An antibody Fv against a bacterial DUF1272 domain-containing protein

The starting design is an antibody Fv that finds no well-defined position on its target, a bacterial DUF1272 domain-containing protein. All structures and binding outcomes here are computer predictions, not laboratory measurements.

Target: MKVLLRSKITCSECGHQKEEEMPTNACQFFYYCESCGMLLRPKAGDCCVFCSYGSVPCPPVQQGSCAC

Starting design: VH: QVQLVQSGAEVKKPGSSVKVSCKASGGDFKKGTFGWVRQAPGQGLEWVGSVILISGRTNYARKFQGRVTITADKSSNIAYMELTSLRFEDTAVYYCARNELWEVIVGGRLVARVKGVWGQGTTVTVSS VL: QSALTQPPSASGSPGQSVTISCTGTYNDDGGYTYYSWYQQHAGKVPKLMIFEDTYRPSGVPDRFSGSKSGNTASLTVSGLQAEDEADYYCSSYYSSFRDEVFGGGTKLTVL

Predicted complex (target, then binder):
């Protein structure tokens, strides 16, 4: 089973999209939108910004090792 | 290690302008914000405004709208705050501050590192 | 813009706990506000103690804790030490730091 390391994150404020390389051993909690400057945080129940706003969840969640 | 060094103290007359600089060393100048906060003698902290580094977009407190301009020069890693039409009540120490966030998981829990780094302050005195 | 109210002073004896409150005007536009706490010793630059309501930056002792209930944020300093004597400011901001405000500050005295 291959862990995906890149995720396209979509800003909830302005809709700007960017493909990001995710941390392999971390659930990233904060993300600055490079377009509008919105500081994204996970939605309730999600452990990382990529789980909330990304095309692919963070690597720990893909591996079932991150408890949200 | 991020360090912020501000320009030296200024003495200005009412109606003039001041431009304070804040040079960052270390860190990633692409992301996060530069903020400006002032403190009048014996008073509390007051937010002036900020600039988003990657886009150059600014936000100003309403009381400073029209009198303040905040900029950042990415090539030199210097942020600036210019305040015009100076009044006696603008006498204060002006601080720059940088927010840069780092995230680390420890045992499945988020451990955020916030580099709340402040410059040493620049004293601006508005005097006749 | 929100107004933030702090008590002007607080005090406690060494080893005790002190809680400083910060009450803001509620924002009805559906926005979510976040609180930070700053410590400022006399003649020094402010130091960030708490951000995002409850999180401590690296290097801040765990005897400093933050909480929020409704439109009131609280900073609790447990195991009070003489070095904790300082001014404490809360601030509130929206998710992007675009609209920030500070409380008037609380002078904490260690008896």
């Amino acid at each position: 089973m291959k862990v995906l390391l890149r995720s396209k994150i979509t800003c909830s404020e302005c809709g700007h999209q960017k493909e990001e390389e995710m941390p392999t051993n971390a659930c990233q909690f904060f993300y600055y939108c490079e377009s509008c400057g919105m500081l994204l945080r996970p939605k309730a129940g999600d452990c990382c910004v990529f789980c909330s706003y990304g095309s692919v969840p963070c690597p720990p969640v893909q591996q079932g090792s991150c408890a949200c | 290690q991020v360090q912020l060094v501000q320009s030296g103290a200024e003495v200005k007359k009412p109606g003039s302008s001041v431009k304070v600089s804040c040079k960052a060393s270390g860190g990633d100048f692409k992301k996060g914000t530069f903020g400006w906060v002032r403190q009048a003698p014996g008073q509390g902290l007051e937010w002036v405004g900020s600039v988003i580094l990657i886009s150059g977009r600014t936000n100003y407190a309403r009381k400073f709208q029209g009198r303040v301009t905040i900029t950042a020069d990415k090539s030199s890693n210097i942020a600036y705050m210019e305040l015009t039409s100076l009044r006696f009540e603008d006498t204060a120490v002006y601080y720059c501050a940088r927010n840069e966030l780092w995230e680390v998981i420890v045992g499945g829990r988020l451990v955020a590192r916030v580099k709340g780094v402040w410059g040493q302050g620049t004293t601006v005195t508005v005097s006749s | 813009q929100s107004a933030l109210t702090q008590p002007p002073s607080a005090s406690g004896s060494p080893g005790q706990s002190v809680t400083i409150s910060c009450t803001g005007t509620y924002n009805d536009d559906g926005g979510y506000t976040y609180y930070s706490w700053y410590q400022q010793h006399a003649g020094k630059v402010p130091k960030l103690m708490i951000f995002e309501d409850t999180y401590r930056p690296s290097g801040v002792p765990d005897r400093f804790s933050g909480s929020k209930s409704g439109n009131t944020a609280s900073l609790t300093v447990s195991g009070l030490q003489a070095e904790d004597e300082a001014d404490y400011y809360c601030s509130s901001y929206y998710s992007s730091f675009r609209d920030e405000v500070f409380g008037g500050g609380t002078k904490l005295t260690v008896l």

The prefixes H: and L: mark the binder's heavy and light chains; unprefixed residues belong to the target. Numbering runs sequentially along each chain, not by an antibody scheme. Each candidate is made from and compared with the parent, the best design so far, and its swaps carry forward only if it improves on that parent.

1. Q: What happens on swapping H:isoleucine 52 to tryptophan in CDR-H2 and H:isoleucine 105 to valine in CDR-H3? A: Predicted binding is about the same. With a larger side chain in one loop and a smaller one in another, the binder still has no reliable placement.

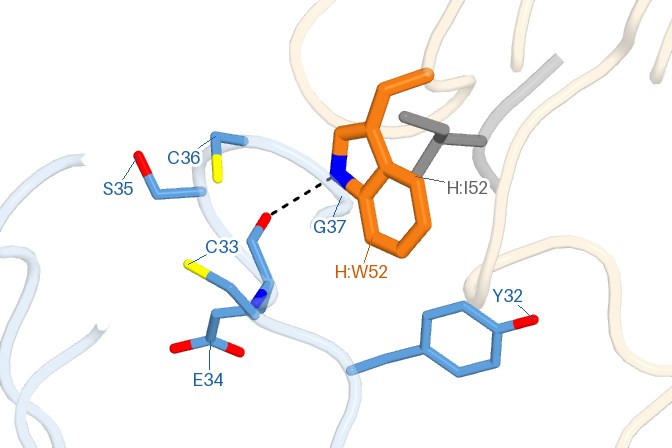
H:isoleucine 52 to tryptophan, with the old side chain gray, the new one orange and target residues Tyr32 through Gly37 blue. Throughout, dashed lines are the polar contacts of just the one model drawn; only those that persist from model to model count as bonds in the text.

2. Q: What about H:isoleucine 52 to leucine alone? A: The candidate is about as likely to bind, by the model. H:Leu52 now rests against Gly37, whose lack of a side chain allows a close approach, but the starting design remains the parent.

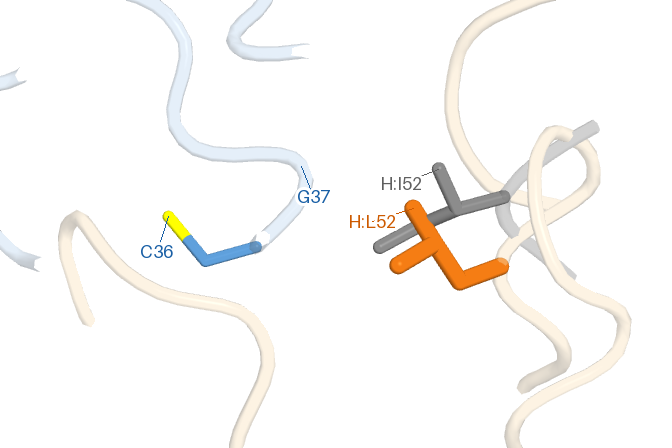
H:isoleucine 52 to leucine, beside target Cys36 and Gly37.

3. Q: Suppose H:isoleucine 52 to leucine comes with two CDR-H3 swaps, H:glutamate 103 to aspartate and H:alanine 112 to proline? A: Predicted binding is stronger, and this becomes the parent. The previously unsettled binder now sets H:Leu52 against Cys36 and Gly37, and H:Pro112 against Phe29 and Phe30, while H:Asp103 grazes Gln28 and Phe29. Proline may stiffen the loop while offering the aromatic rings a nonpolar face. Leucine alone is not enough, but the shares of the three swaps cannot be separated.

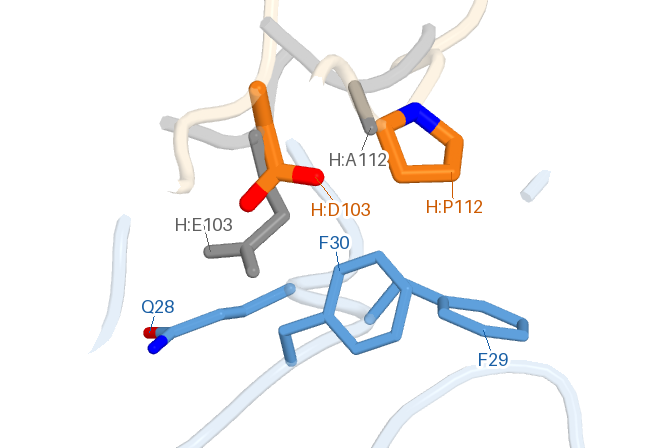
H:glutamate 103 to aspartate and H:alanine 112 to proline, with target Gln28, Phe29 and Phe30.

4. Q: What does reversing a CDR-H1 charge, H:lysine 31 to glutamate, do? A: It weakens predicted binding. H:Lys31 lies against Tyr32, whereas the candidate has no dependable pose. A long, positive side chain probably suits that aromatic ring better than a shorter acid.

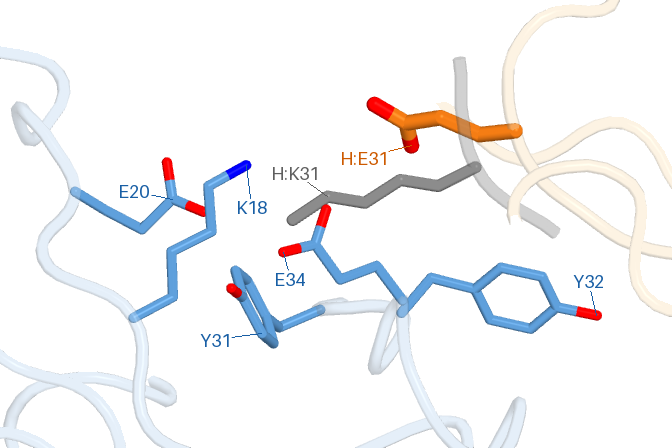
H:lysine 31 to glutamate, with target Lys18, Glu20, Tyr31, Tyr32 and Glu34.

5. Q: How do H:arginine 57 to histidine in CDR-H2 and L:tyrosine 93 to serine in CDR-L3 fare? A: Predicted binding hardly moves, so the parent stays. Histidine trades arginine's hydrogen bond to the Ser35 backbone for packing against Cys36, and serine gives up a faint contact with Arg41. Elsewhere, H:Leu52 reaches Glu34 and H:Ser55 bonds to the Ser35 backbone, while H:Pro112 and L:Tyr55 leave Phe29. The gains and losses may cancel.

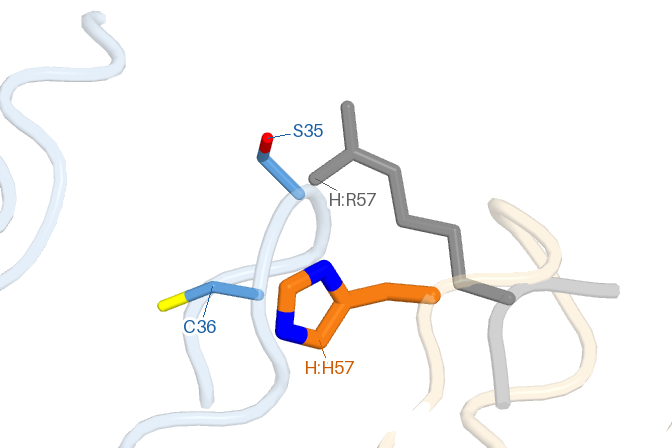
H:arginine 57 to histidine, near target Ser35 and Cys36.

6. Q: And H:arginine 57 to leucine, H:proline 112 to aspartate and L:tyrosine 93 to phenylalanine? A: By the model, this candidate is less likely to bind, and its placement is uncertain. Leucine cannot replace arginine's hydrogen bond to Ser35, aspartate brings a charge where proline meets Phe29 and Phe30, and phenylalanine drops a hydroxyl from a residue skimming Arg41. Any of these could contribute.

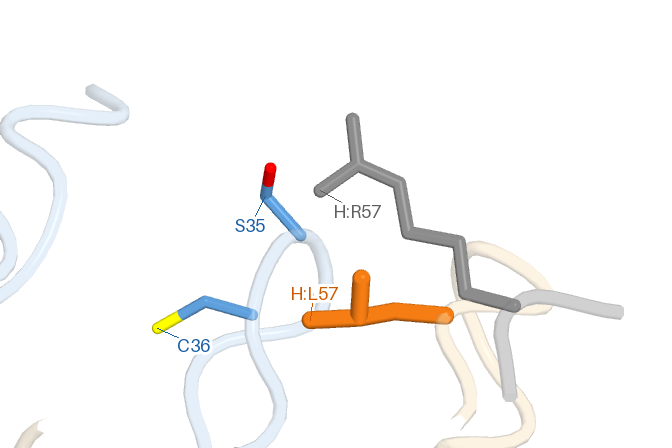
H:arginine 57 to leucine, overlaid on the parent's pose with target Ser35 and Cys36.

7. Q: In CDR-L2, what follows from L:glutamate 52 to leucine with L:tyrosine 55 to valine? A: Weaker predicted binding follows, with no clear pose. In the parent, L:Glu52 forms a salt bridge with Arg41, and L:Tyr55 leans on Phe29 and Phe30. Losing the charge, the ring or both may be responsible.

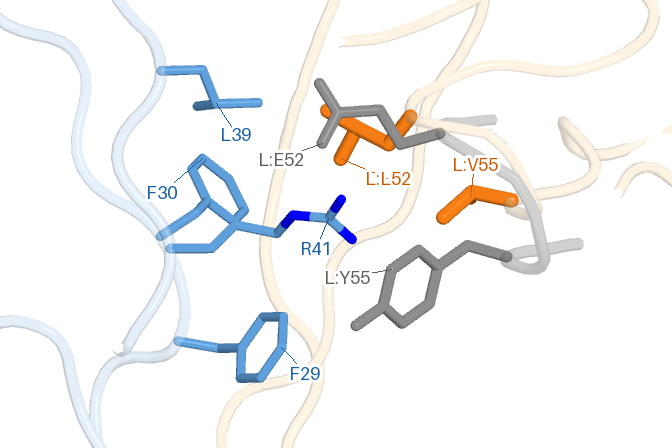
L:glutamate 52 to leucine and L:tyrosine 55 to valine, with target Phe29, Phe30, Leu39 and Arg41.

8. Q: What if the only swap is L:glutamate 52 to glutamine? A: Predicted binding is much weaker, and the binder no longer settles. Glutamine keeps glutamate's shape but cannot form the salt bridge with Arg41, suggesting that the charge itself matters. The contacts do not explain why this costs more than the preceding double swap.

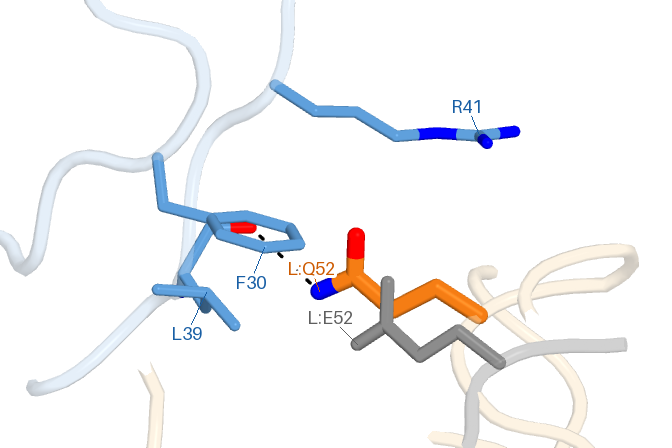
L:glutamate 52 to glutamine, with target Phe30, Leu39 and Arg41.

9. Q: Where do H:asparagine 99 to leucine in CDR-H3 and L:tyrosine 55 to lysine lead? A: They make binding less likely, by the model. In the parent, H:Asn99 only brushes Tyr32, while L:Tyr55 meets Phe29 and Phe30; the candidate cannot be placed reliably. Lysine may suit that nonpolar patch poorly, though the leucine could also be at fault.

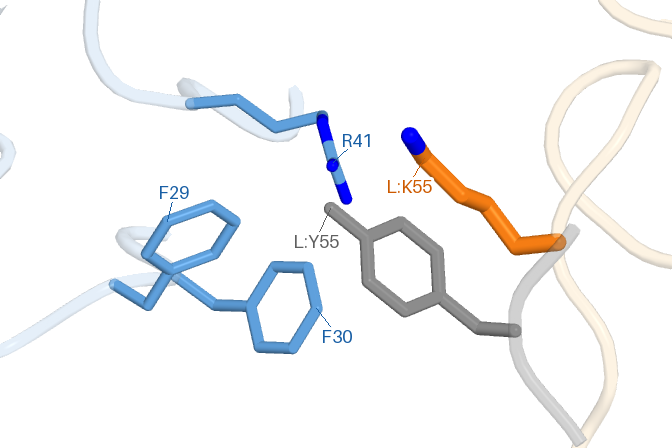
L:tyrosine 55 to lysine, near target Phe29, Phe30 and Arg41.

10. Q: What is the effect of L:phenylalanine 97 to valine in CDR-L3? A: The model finds binding far less likely and offers no firm pose. The light touch of L:Phe97 on Cys36 does not account for so large a loss. Perhaps the ring supports the neighbouring binder loops.

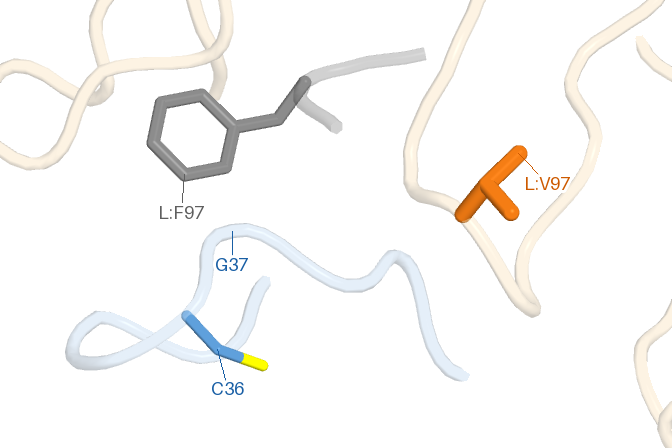
L:phenylalanine 97 to valine, laid onto the parent's pose with target Cys36 and Gly37.

11. Q: Within CDR-H3, what comes of H:asparagine 99 to glycine, H:leucine 101 to isoleucine and H:leucine 110 to isoleucine? A: Predicted binding weakens, and the pose becomes uncertain. In the parent, H:Asn99 grazes Tyr32, H:Leu101 nestles among Phe30, Tyr32 and Leu39, and H:Leu110 covers Ala26 and Cys27. Isoleucine branches nearer the backbone and may fit these sites less well, or glycine may loosen the loop.

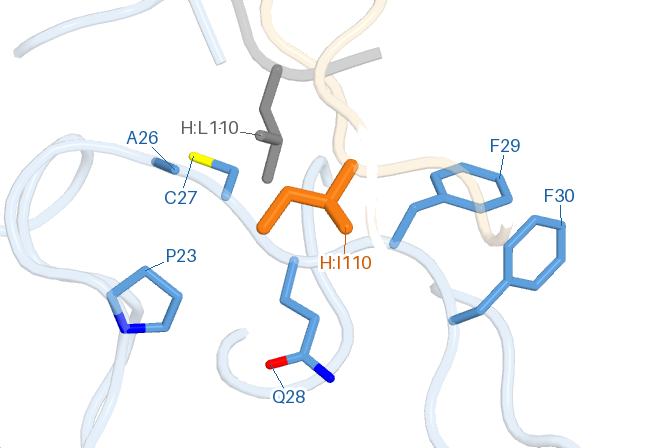
H:leucine 110 to isoleucine, overlaid on the parent's pose with target Pro23 and Ala26 through Phe30.

12. Q: How about H:lysine 31 to arginine with H:isoleucine 105 to tyrosine? A: This candidate is more likely to bind, by the model, and both swaps carry forward. H:Arg31 keeps the positive charge against Tyr32, while the glancing contact of H:105 shifts from Asn25 to Pro23 and Ala26. The H:Leu101 backbone gains a hydrogen bond to Tyr32, H:Asp103 gains one to the Phe29 backbone, and H:Ser55 meets Cys36, although L:Tyr55 leaves Phe29. CDR-H3 seems better seated, through either swap or both.

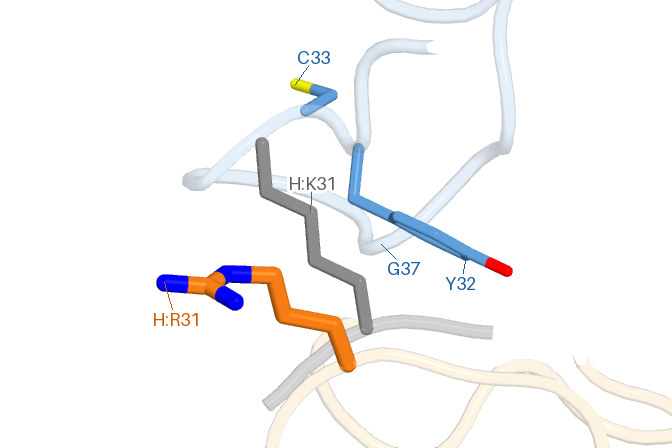
H:lysine 31 to arginine, with the earlier binder laid onto the new pose beside target Tyr32, Cys33 and Gly37.

13. Q: What results from H:arginine 31 to threonine plus, in CDR-H3, H:tryptophan 102 to tyrosine and H:aspartate 103 to tyrosine? A: Predicted binding is far weaker, with no trustworthy placement. The parent's H:Asp103 fits against Gln28, Phe29 and Phe30 and hydrogen-bonds to the backbone of both phenylalanines, a job a bulky tyrosine probably cannot do. Threonine also lacks arginine's reach toward Tyr32, while H:Trp102 only skims Phe30. This candidate alone cannot assign blame.

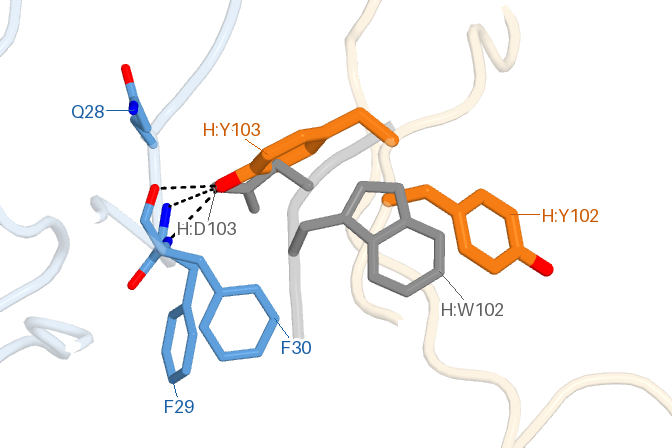
H:aspartate 103 to tyrosine and H:tryptophan 102 to tyrosine, with target Gln28, Phe29 and Phe30.

14. Q: What does H:arginine 57 to phenylalanine do? A: It leaves the design much less likely to bind, by the model, and without a definite pose. In this parent, H:Arg57 forms a salt bridge with Glu13. A neutral ring cannot pair with that acid, which plausibly explains the loss. Histidine is tolerated in candidate 5, but the parent there lacks this bridge.

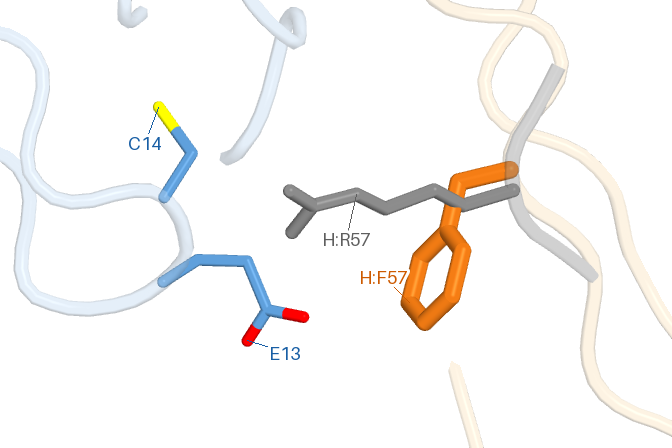
H:arginine 57 to phenylalanine, laid onto the parent's pose with target Glu13 and Cys14.

15. Q: And H:tryptophan 102 to tyrosine by itself? A: Predicted binding strengthens, giving a new parent. Either ring only brushes Phe30, but L:Tyr34 in CDR-L1 gains a hydrogen bond to Arg41, so the smaller ring may help indirectly. The loss in candidate 13 therefore probably involves one or both of its other swaps.

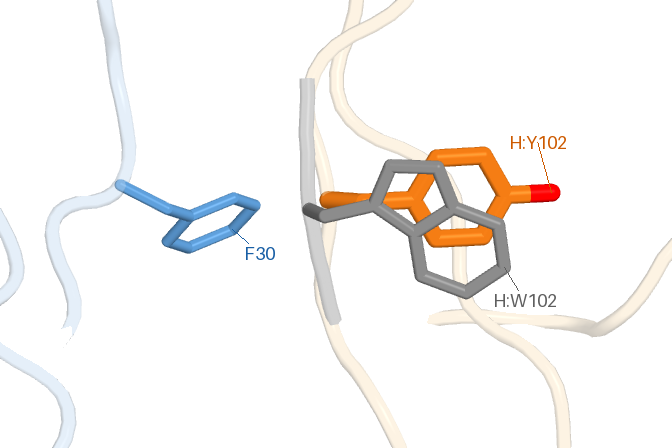
H:tryptophan 102 to tyrosine, beside target Phe30.

16. Q: How does the design respond to H:serine 55 to aspartate in CDR-H2 with H:tyrosine 105 to phenylalanine? A: Its predicted binding is much weaker. H:Ser55 sits against Cys36 and hydrogen-bonds to its backbone, whereas aspartate holds no lasting contact. H:Phe105 presses on Ala26, which tyrosine only grazes. New contacts form with Phe30 and Arg41, but H:Leu52 and L:Phe97 leave Met38, and L:Tyr34 loses its bond to Arg41. Aspartate cannot donate a hydrogen bond as serine can and may unseat this edge, though neither swap is tested alone.

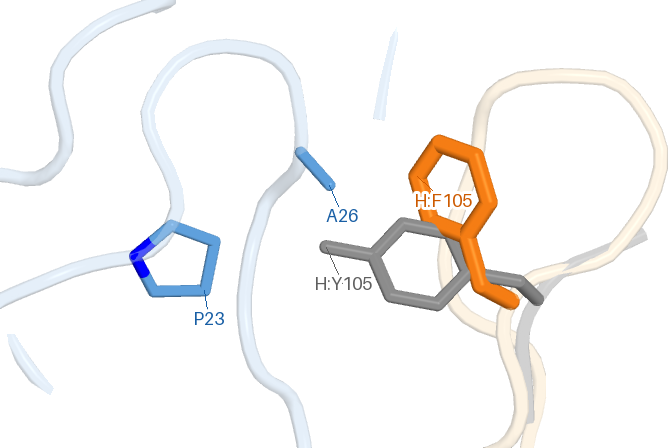
H:tyrosine 105 to phenylalanine, with target Pro23 and Ala26.

17. Q: What happens with H:leucine 101 to tyrosine? A: Binding is more likely, by the model, and the swap is kept. Tyrosine preserves leucine's contacts with Phe30 and Leu39 and its backbone hydrogen bond to Tyr32. L:Tyr34 exchanges its hydrogen bond to Arg41 for one to the Pro42 backbone and meets Phe29, while framework residue L:Phe51 reaches Phe30. H:Ser55 loses its bond to Cys36, so that bond appears dispensable. The larger ring may help the light chain close around the target's phenylalanines.

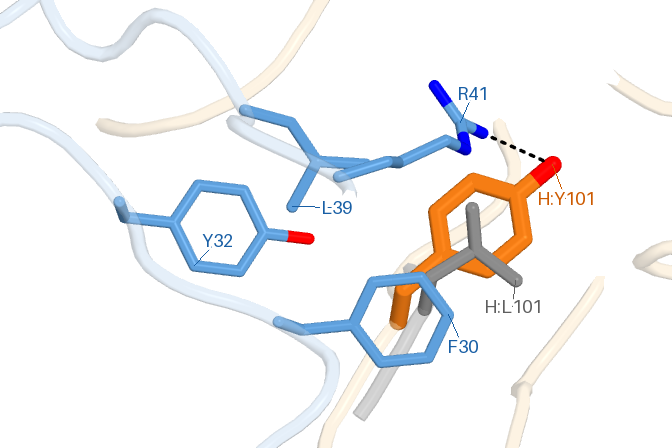
H:leucine 101 to tyrosine, with target Phe30, Tyr32, Leu39 and Arg41.

Candidate 17 is the best design overall, with far stronger predicted binding than the start and a confidently modelled interface. It carries H:Arg31, H:Leu52, H:Tyr101, H:Tyr102, H:Asp103, H:Tyr105 and H:Pro112, with the light chain unchanged.

Final design: VH: QVQLVQSGAEVKKPGSSVKVSCKASGGDFKRGTFGWVRQAPGQGLEWVGSVLLISGRTNYARKFQGRVTITADKSSNIAYMELTSLRFEDTAVYYCARNEYYDVYVGGRLVPRVKGVWGQGTTVTVSS VL: QSALTQPPSASGSPGQSVTISCTGTYNDDGGYTYYSWYQQHAGKVPKLMIFEDTYRPSGVPDRFSGSKSGNTASLTVSGLQAEDEADYYCSSYYSSFRDEVFGGGTKLTVL

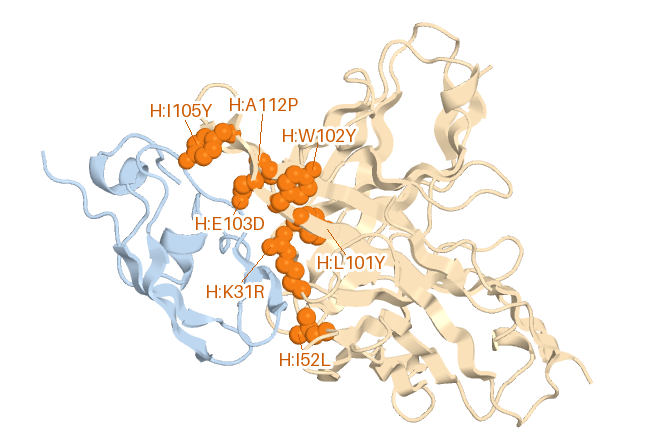
The whole final complex, with the target pale blue, the binder pale orange and side chains that differ from the start as orange spheres.

What, then, does this target want? The predictions favor surrounding Phe29 and Phe30 with rings, here H:Tyr101, H:Pro112, L:Tyr34 and L:Phe51, while a short hydrogen-bond acceptor, H:Asp103, engages their backbone. They favor complementary charges, L:Glu52 for Arg41 and H:Arg57 for Glu13, and a long, positive side chain at H:31 against Tyr32. Aliphatic residues complete the modelled interface, with H:Leu110 over Pro23 and Ala26 through Gln28, H:Leu52 on Met38 and H:Ile54 on Cys36, while H:Gly32 pairs backbone to backbone with Gly37.

The predictions disfavor neutralizing either salt bridge or placing an acid at H:31. Less certainly, since these swaps come with others, they disfavor bulk at H:103 and charge at H:55, H:112 or L:55. Residues that scarcely meet the target matter too: the model prefers tyrosine to tryptophan at H:102, and strongly prefers phenylalanine to valine at L:97.